# Editing a nanobody against Arabidopsis phosphoserine phosphatase

The target is the metal-independent phosphoserine phosphatase (IPSP) of Arabidopsis thaliana.

Target sequence: MGHEWIDAEREFKWSEDVKVESEVTEIVLVRHGETTWNAAGRIQGQIESDLNEVGLKQAVAIAERLGKEERPVAVYSSDLKRAKDTALMIAKTCFCPEVIEVPDLKERHVGSLQGLYWKEGAEKEPEAYSAFFSSQNDLEIPGGGESFDQLADRSMDALEQIAKKHKGERVIVVTHGGVLRAIYLRITQASSAGKLLNASVNVVHLRDQKWIIDSWSDVSHLSSVGFLQRGFDGDAKP

Starting nanobody, numbered sequentially along the chain: EVQLVESGGGVVQPGGSLRLSCAASGFTFSDYALYWYRQAAGIERELIARIYRGGSTNYVDSVKGRFTISRDNSENTMYLQMNSLRAEDTGLYYCAKEKWRVYDSSGHTLEYFDYWGQGTLVTVSS

Co-folded model of the target and the binder:
């Protein structure tokens, strides 16, 4: 018996049938709420930073929006605290008693940039800064950082594994700006994913083995709470 | 039943080489990222290398340039080529399939779903 999946022994019966389009899997991708380092313009990567007061309110707003929509059958998160905390709020409000942690959904390791302020990155770590913004997809960021290809391969692998378990169902996945950018670019083959805002909702569908972007960077639930306008865009300042 | 079986460990002198194998069964091998961990006495297992479905690899700094992870999907086998071995490389080496963890809504860990082999011992001694 395989135990690496959340299999039949861990599935919960919901109070009503999940209504899905025949053969369409819907994955609602959420960028975690604002952190203290987001607000400070400080580069996190895989360094932990807590949701700030705005980020907690954003998590409530996301959870309330998703709680009014069709109930998901599962909530997934990266293993970084900022994503898990956002996912726990969503799971509570959507009556999902558990959050499923997927380590390969963690943010890009950005090497020697981690911990720096964005404004000082080019001066203090010019090679790493140049690598982060490079169009060379196999270039690893100095200081143990990941290339775009490494990030995108693990991000798509995680997304595919989740979708495989949830054929024809709706799930929530809480992750990070870099992961969302990688997913978008791999699905669309575009040159930019646009701004990837804290607490944004981004919806993808899998139908007949083909990924389709249904909606992207939706922050309509944040009108009263607010959000950082600069977002995340690998082609521009975060 | 998911099974992961490591082999190829042994005793080797510093500067030597070993090739570890991980034979897998009970799942569609080509669909999964695969991992090597090592465990020195008295400490937790540490991730040392990963290989993804798309072929990308990643290594921790302490082994980068010396170790090479690879996979053969037709044989359901992953490998770790270890060159320029050092005393600090001594330990049990485990292959693993992606693990998932489950938390309750209060953030307490409920359960792990982990698949590990039994490990293969590598001893680097002069």
């Amino acid at each position: 018996m395989g135990h690496e999946w959340i299999d039949a022994e861990r599935e919960f019966k919901w109070s009503e049938d999940v209504k899905v389009e025949s053969e369409v899997t819907e994955i609602v991708l959420v960028r975690h709420g604002e952190t203290t380092w987001n607000a400070a313009g400080r580069i996190q990567g895989q360094i932990e930073s807590d949701l700030n007061e705005v980020g907690l309110k954003q998590a409530v707003a996301i959870a309330e929006r998703l709680g009014k929509e069709e109930r998901p059958v599962a909530v997934y998160s990266s293993d970084l605290k900022r994503a898990k905390d956002t996912a726990l709020m969503i799971a509570k409000t959507c009556f999902c008693p558990e959050v499923i942690e997927v380590p390969d959904l963690k943010e890009r390791h950005v090497g020697s940039l981690q911990g720096l302020y964005w404004k000082e990155g080019a001066e203090k770590e010019p090679e790493a800064y140049s690598a982060f913004f490079s169009s060379q997809n196999d270039l690893e960021i100095p200081g143990g950082g990941e290339s775009f290809d490494q990030l995108a391969d693990r991000s798509m692998d995680a997304l595919e594994q989740i979708a495989k378990k949830h054929k024809g169902e709706r799930v929530i996945v809480v992750t990070h700006g870099g992961v969302l950018r990688a997913i978008y670019l791999r699905i669309t083959q575009a040159s930019s994913a646009g701004k990837l805002l804290n607490a944004s909702v981004n919806v993808v569908h899998l139908r007949d083995q083909k990924w389709i972007i249904d909606s992207w960077s939706d922050v309509s639930h944040l009108s009263s709470v607010g959000f950082l306008q600069r977002g995340f865009d690998g082609d521009a300042k975060p | 039943e998911v099974q992961l079986v490591e082999s190829g460990g042994g005793v080797v002198q510093p500067g030597g080489s070993l090739r570890l194998s991980c034979a897998a069964s009970g799942f569609t091998f080509s669909d999964y990222a695969l991992y090597w961990y090592r465990q020195a006495a008295g400490i937790e297992r540490e991730l040392i290398a990963r290989i993804y479905r798309g072929g990308s690899t990643n290594y921790v700094d302490s082994v980068k340039g010396r170790f090479t992870i690879s996979r053969d999907n037709s044989e359901n086998t992953m490998y770790l080529q270890m060159n320029s071995l050092r005393a600090e490389d001594t330990g049990l080496y485990y292959c693993a399939k992606e693990k998932w963890r489950v938390y309750d809504s209060s953030g307490h860990t409920l359960e792990y779903f982990d698949y590990w082999g039994q490990g293969t011992l590598v001893t680097v001694s002069s």

All structures and binding outcomes here are computed, not measured.

## The CDR loops

The starting binder, our first reference, has no reliable pose, so its contacts are unknown. Would histidine in place of its Gly54 (CDR2) and tryptophan in place of Val102 (CDR3) leave binding unaffected?

Result: Probably not; predicted binding appears to drop. The pose stays uncertain, leaving no contacts to explain why.

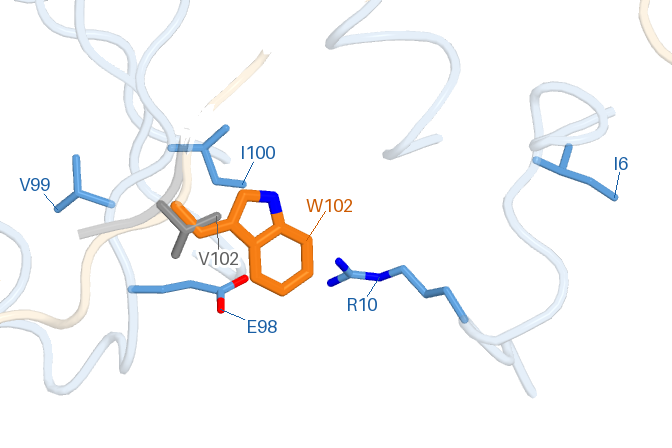
Tryptophan (orange) in place of binder Val102 (gray), with target residues including Glu98, Val99 and Ile100 in blue. Only one of the repeated predictions is pictured each time, with dashes for its possible hydrogen bonds; the description keeps to bonds found in a majority of the models.

Does tryptophan in place of the binder's Asp31 (CDR1), with glutamine in place of Glu111 (CDR3), hurt or help?

Result: It probably hurts predicted binding. Removing these two negative charges yields no dependable pose.

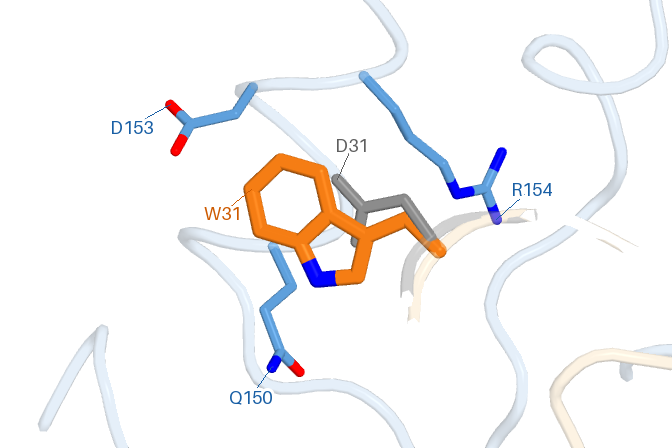
Tryptophan in place of binder Asp31, overlaid on the new pose with target Gln150, Asp153 and Arg154.

## CDR3 positions 99 and 100

Does the fit improve with arginine in place of binder Lys99 and tyrosine in place of Trp100?

Result: No, predicted binding is about the same, and the pose remains unresolved.

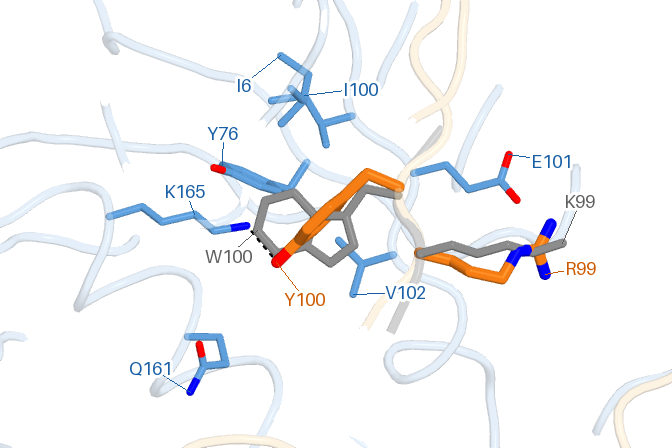
Binder Arg99 and Tyr100 replacing lysine and tryptophan, with target Tyr76, Ile100 and Gln161.

With serine in place of Lys99 and tyrosine in place of Trp100, how does the binder compare with the reference?

Result: It is predicted to bind better and becomes the reference. A pose emerges in which Tyr100 rests against target Glu101 and Pro103, while Ser99 grazes both. Only position 99 differs from the previous variant, suggesting that a small, neutral side chain suits this arrangement better than a long, positive one.

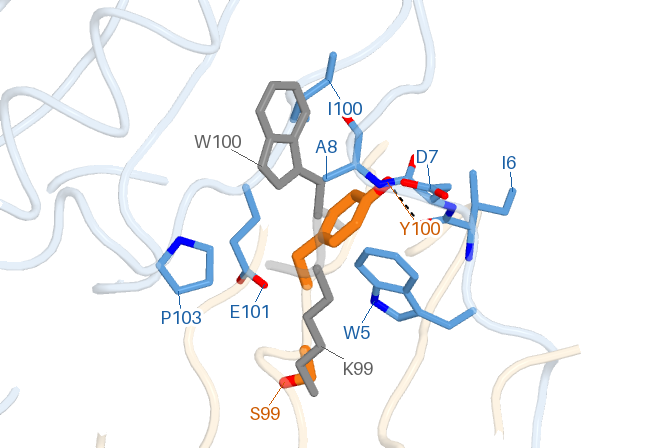
Binder Ser99 and Tyr100 replacing lysine and tryptophan, with target Ile100, Glu101 and Pro103.

## Charges and rings in CDR2 and CDR3

Two binder residues now sit near like charges: Arg50 by target Lys106, and Glu98 by target Asp104. Glu98 also touches target Pro103. Is serine in place of Arg50, with arginine in place of Glu98, a gain, a loss or neutral?

Result: A large predicted loss. The pose becomes unreliable, so removing apparent repulsions is not sufficient here.

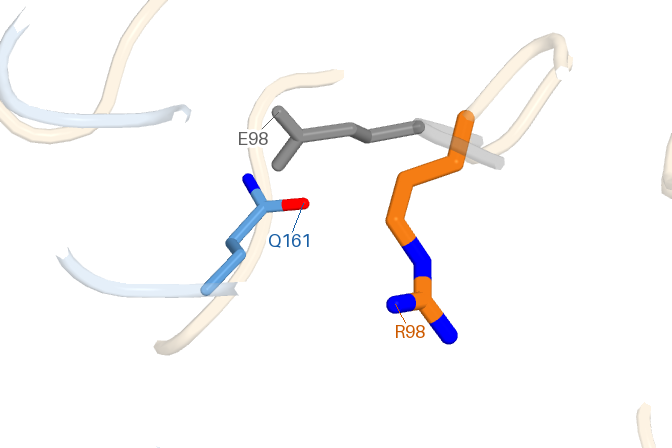
Arginine in place of binder Glu98, overlaid on the new pose with target Gln161.

Binder Ser99 brushes target Glu101 and Pro103, while Phe113 makes no lasting contact. Would histidine in place of Ser99 and serine in place of Phe113 leave binding unaffected?

Result: No, predicted binding falls sharply, with no clear pose. Histidine may crowd the interface, or Phe113 may support the loop; the variant cannot separate these effects.

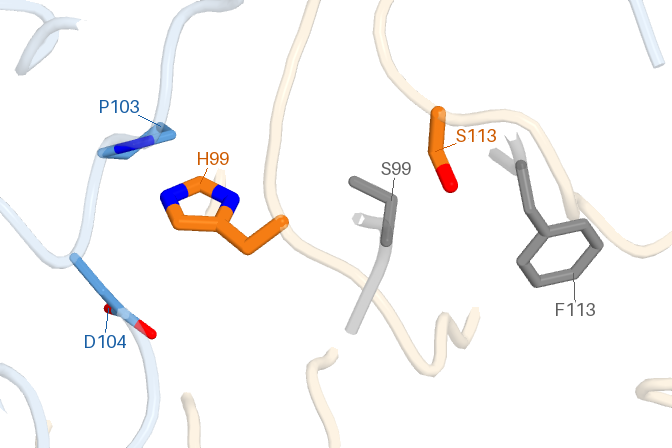
Binder His99 and Ser113 replacing serine and phenylalanine, overlaid on the new pose with target Pro103 and Asp104.

Binder Tyr100 lies against target Glu101 and Pro103. Does tryptophan in place of Tyr100, on its own, hurt or help?

Result: It hurts predicted binding, and the pose becomes uncertain. The larger ring may not fit the way this reference docks.

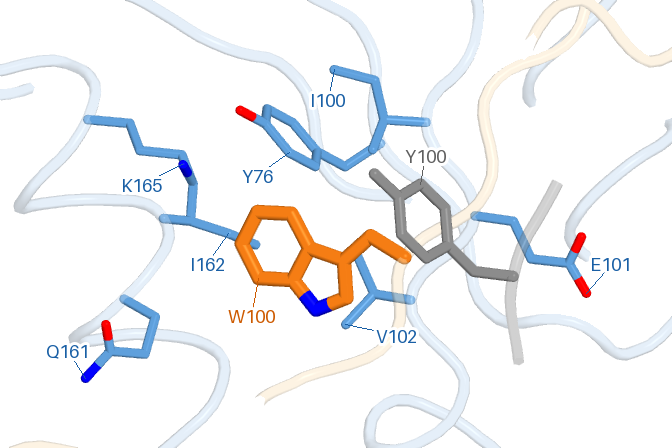
Tryptophan in place of binder Tyr100, with target Tyr76, Ile100, Val102 and Ile162.

Binder Leu110 leans on target Glu98, Ser99 makes only light contact, and Tyr112 has no steady partner. Does the fit improve with arginine in place of Ser99, threonine in place of Leu110 and serine in place of Tyr112?

Result: No, modelled binding is far worse, without a settled pose. Shrinking two bulky side chains might reshape CDR3, but no single edit can be blamed.

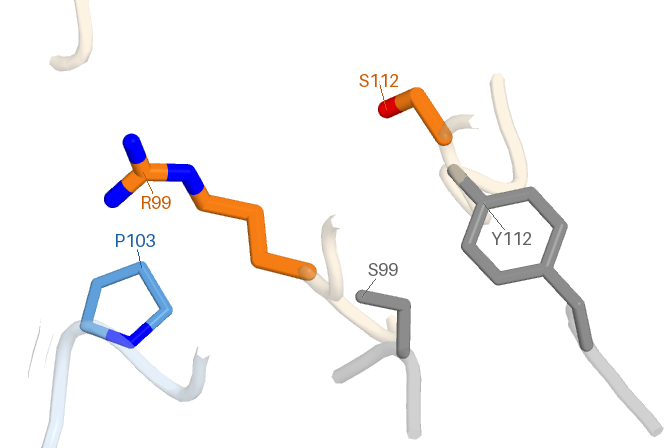
Binder Arg99 and Ser112 replacing serine and tyrosine, overlaid on the new pose with target Pro103.

Binder Tyr52 rests on target Arg154, Gly54 skims target Asp157, and Phe113 has no regular contact. How does the binder compare after putting lysine in place of Tyr52, tyrosine in place of Gly54 and histidine in place of Phe113?

Result: It is predicted to bind worse than the reference and cannot be placed reliably. Lysine might repel target Arg154, and losing glycine might strain the CDR2 turn.

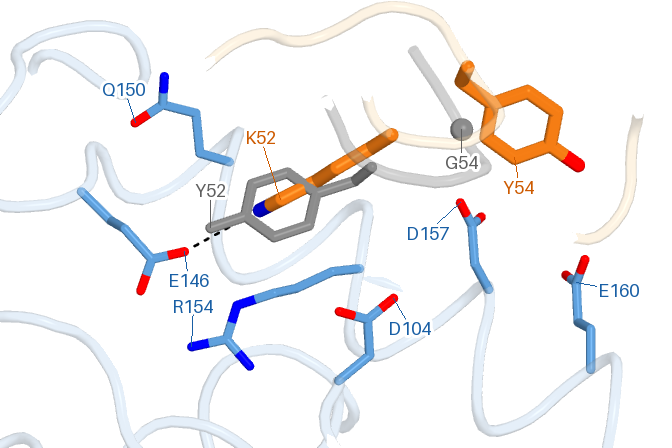
Binder Lys52 and Tyr54 replacing tyrosine and glycine, with target Asp104, Arg154 and Asp157.

Binder Arg50 and Glu98 still neighbour target Lys106 and Asp104 respectively, and Tyr100 contacts target Glu101 and Pro103. Is combining serine in place of Arg50, arginine in place of Glu98 and tryptophan in place of Tyr100 a gain, a loss or neutral?

Result: A large predicted gain, giving a new reference. The pose shifts, and Trp100 nestles among target Tyr76, Ile100, Val102, Gln161, Ile162 and Lys165, a largely hydrophobic patch suited to a broad ring. Ser50 has no steady contact, while Arg98 lies near the like charge of target Lys165.

Elsewhere, binder Tyr32 meets target Gln161, and target Asp104 gains packing from binder Tyr35 and a hydrogen bond from Tyr52. Binder Ser105 leaves target Ala91.

Two sets of edits that hurt separately help together. Plausibly, the charge edits permit a pose that pays off only when tryptophan anchors it.

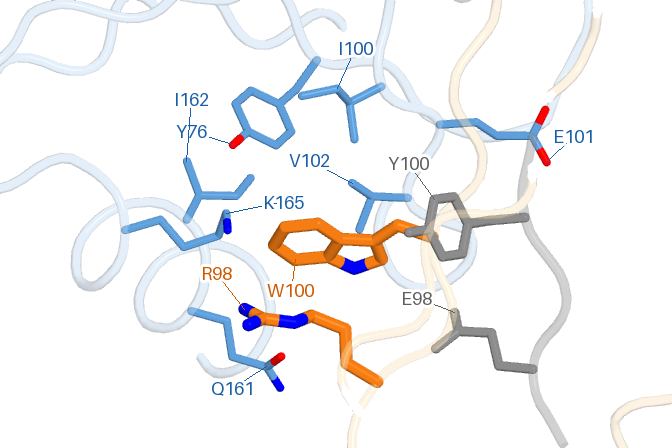
Binder Trp100 and Arg98 replacing tyrosine and glutamate, with target Tyr76, Ile100, Ile162 and Lys165.

## CDR3 and its neighbours

Binder Ser99 now just reaches target Pro103, and Tyr112 still lacks a partner. Would arginine in place of Ser99 and lysine in place of Tyr112 leave binding unaffected?

Result: Yes, predicted binding is essentially unaffected, and the reference stays. Arg99 only grazes target Glu101 and Pro103, and Lys112 makes no stable contact, which may explain the tolerance. Other contacts shift, including the loss of binder Asn58's hydrogen bond to target Glu146.

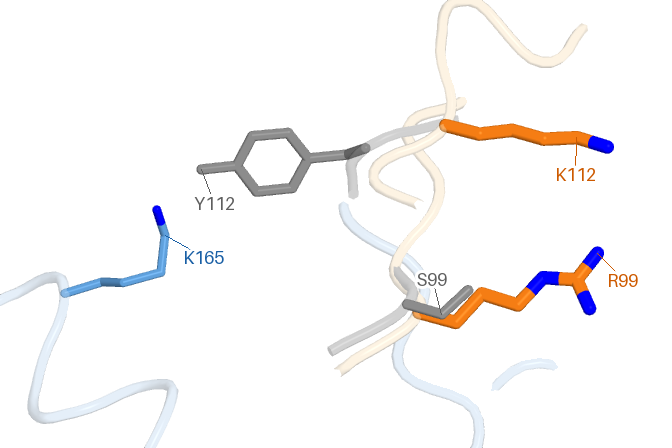
Binder Arg99 and Lys112 replacing serine and tyrosine, with target Lys165.

Binder Arg101 lies against target Glu101, their backbones hydrogen-bonded. Does lysine in place of Arg101 hurt or help?

Result: Neither, by prediction, so arginine stays. Lysine keeps the charge, the packing and the backbone bond, which probably depends little on the side chain.

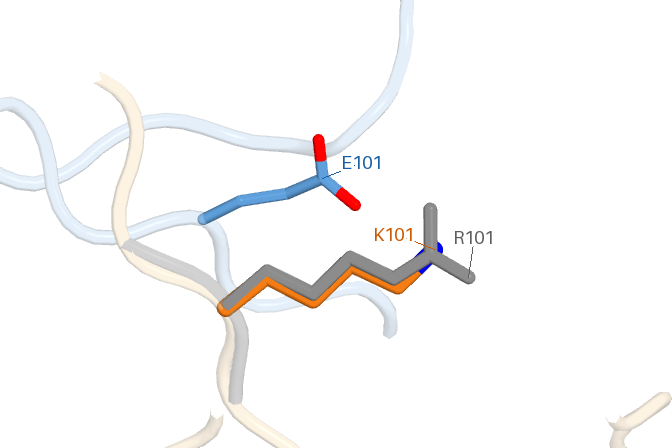
Lysine in place of binder Arg101, with target Glu101.

Binder Arg98 sits near target Lys165, while Leu110 no longer holds a contact. Does the fit improve with glutamate in place of Arg98 and threonine in place of Leu110?

Result: Yes, predicted binding improves slightly, and both edits enter the reference. Glu98 forms a salt bridge with target Lys165, while Thr110 finds no steady partner. Turning repulsion into attraction is the likely benefit, though neither edit is isolated. Binder Arg53 trades its salt bridge with target Glu160 for packing, perhaps limiting the gain.

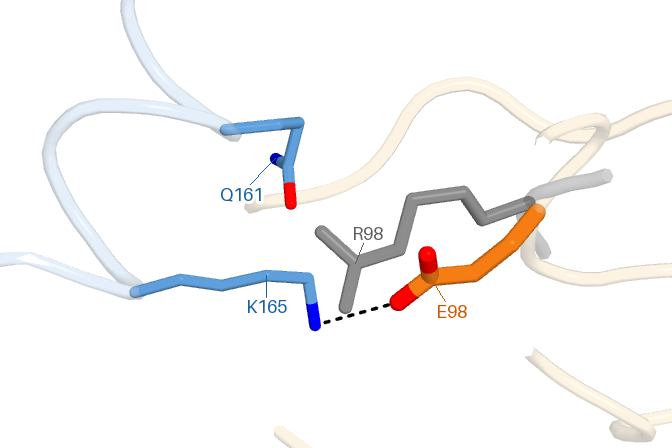
Glutamate in place of binder Arg98, with target Gln161 and Lys165.

Binder Ala33 in CDR1 lightly touches target Asp157, Ser99 skims target Glu101 and Pro103, and Tyr112 remains unengaged. How does the binder compare with histidine in place of Ala33, arginine in place of Ser99 and serine in place of Tyr112?

Result: It is predicted to bind far worse than the reference and loses its defined pose. Arg99 is tolerated alongside Lys112 above, so crowding by His33 is a reasonable suspect, although Ser112 appears in another large loss too.

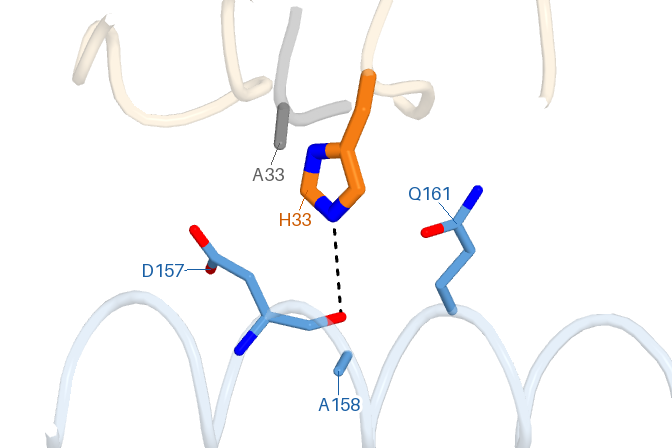
Histidine in place of binder Ala33, with target Asp157, Ala158 and Gln161.

## What the interface asks of a binder

The best design carries serine in place of Arg50, serine in place of Lys99 and threonine in place of Leu110. It is predicted to bind far better than the start, with moderate confidence in its interface.

Final sequence: EVQLVESGGGVVQPGGSLRLSCAASGFTFSDYALYWYRQAAGIERELIASIYRGGSTNYVDSVKGRFTISRDNSENTMYLQMNSLRAEDTGLYYCAKESWRVYDSSGHTTEYFDYWGQGTLVTVSS

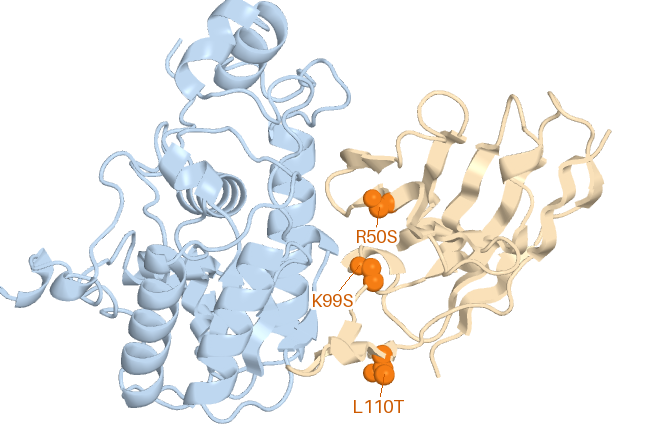
The final complex, with the target pale blue, the binder pale orange and side chains that differ from the start as orange spheres.

The predictions favor an aromatic CDR3 anchor: Trp100 in the patch around target Tyr76, Ile100 and Ile162, and Tyr103 against target Lys84 and Leu88. Binder Arg101 and Tyr103 pair their backbones with target Glu101 and Val99, and lysine serves about as well at binder position 101.

Polar contacts surround this anchor. Binder Asp31 and Glu98 form salt bridges with target Lys164 and Lys165, as do binder Arg53 and Lys64 with target Asp157 and Glu140. Binder Tyr35 and Tyr52 hydrogen-bond to target Asp104.

The predictions also lean toward small residues at binder positions 33, 50 and 54, and against lysine at 52 or serine at 112 and 113, though all of this comes from combined edits. Serine suits position 99, with arginine tolerated in one setting. Avoid judging an edit apart from its pose: the preferred ring at position 100 depends on the edits that accompany it.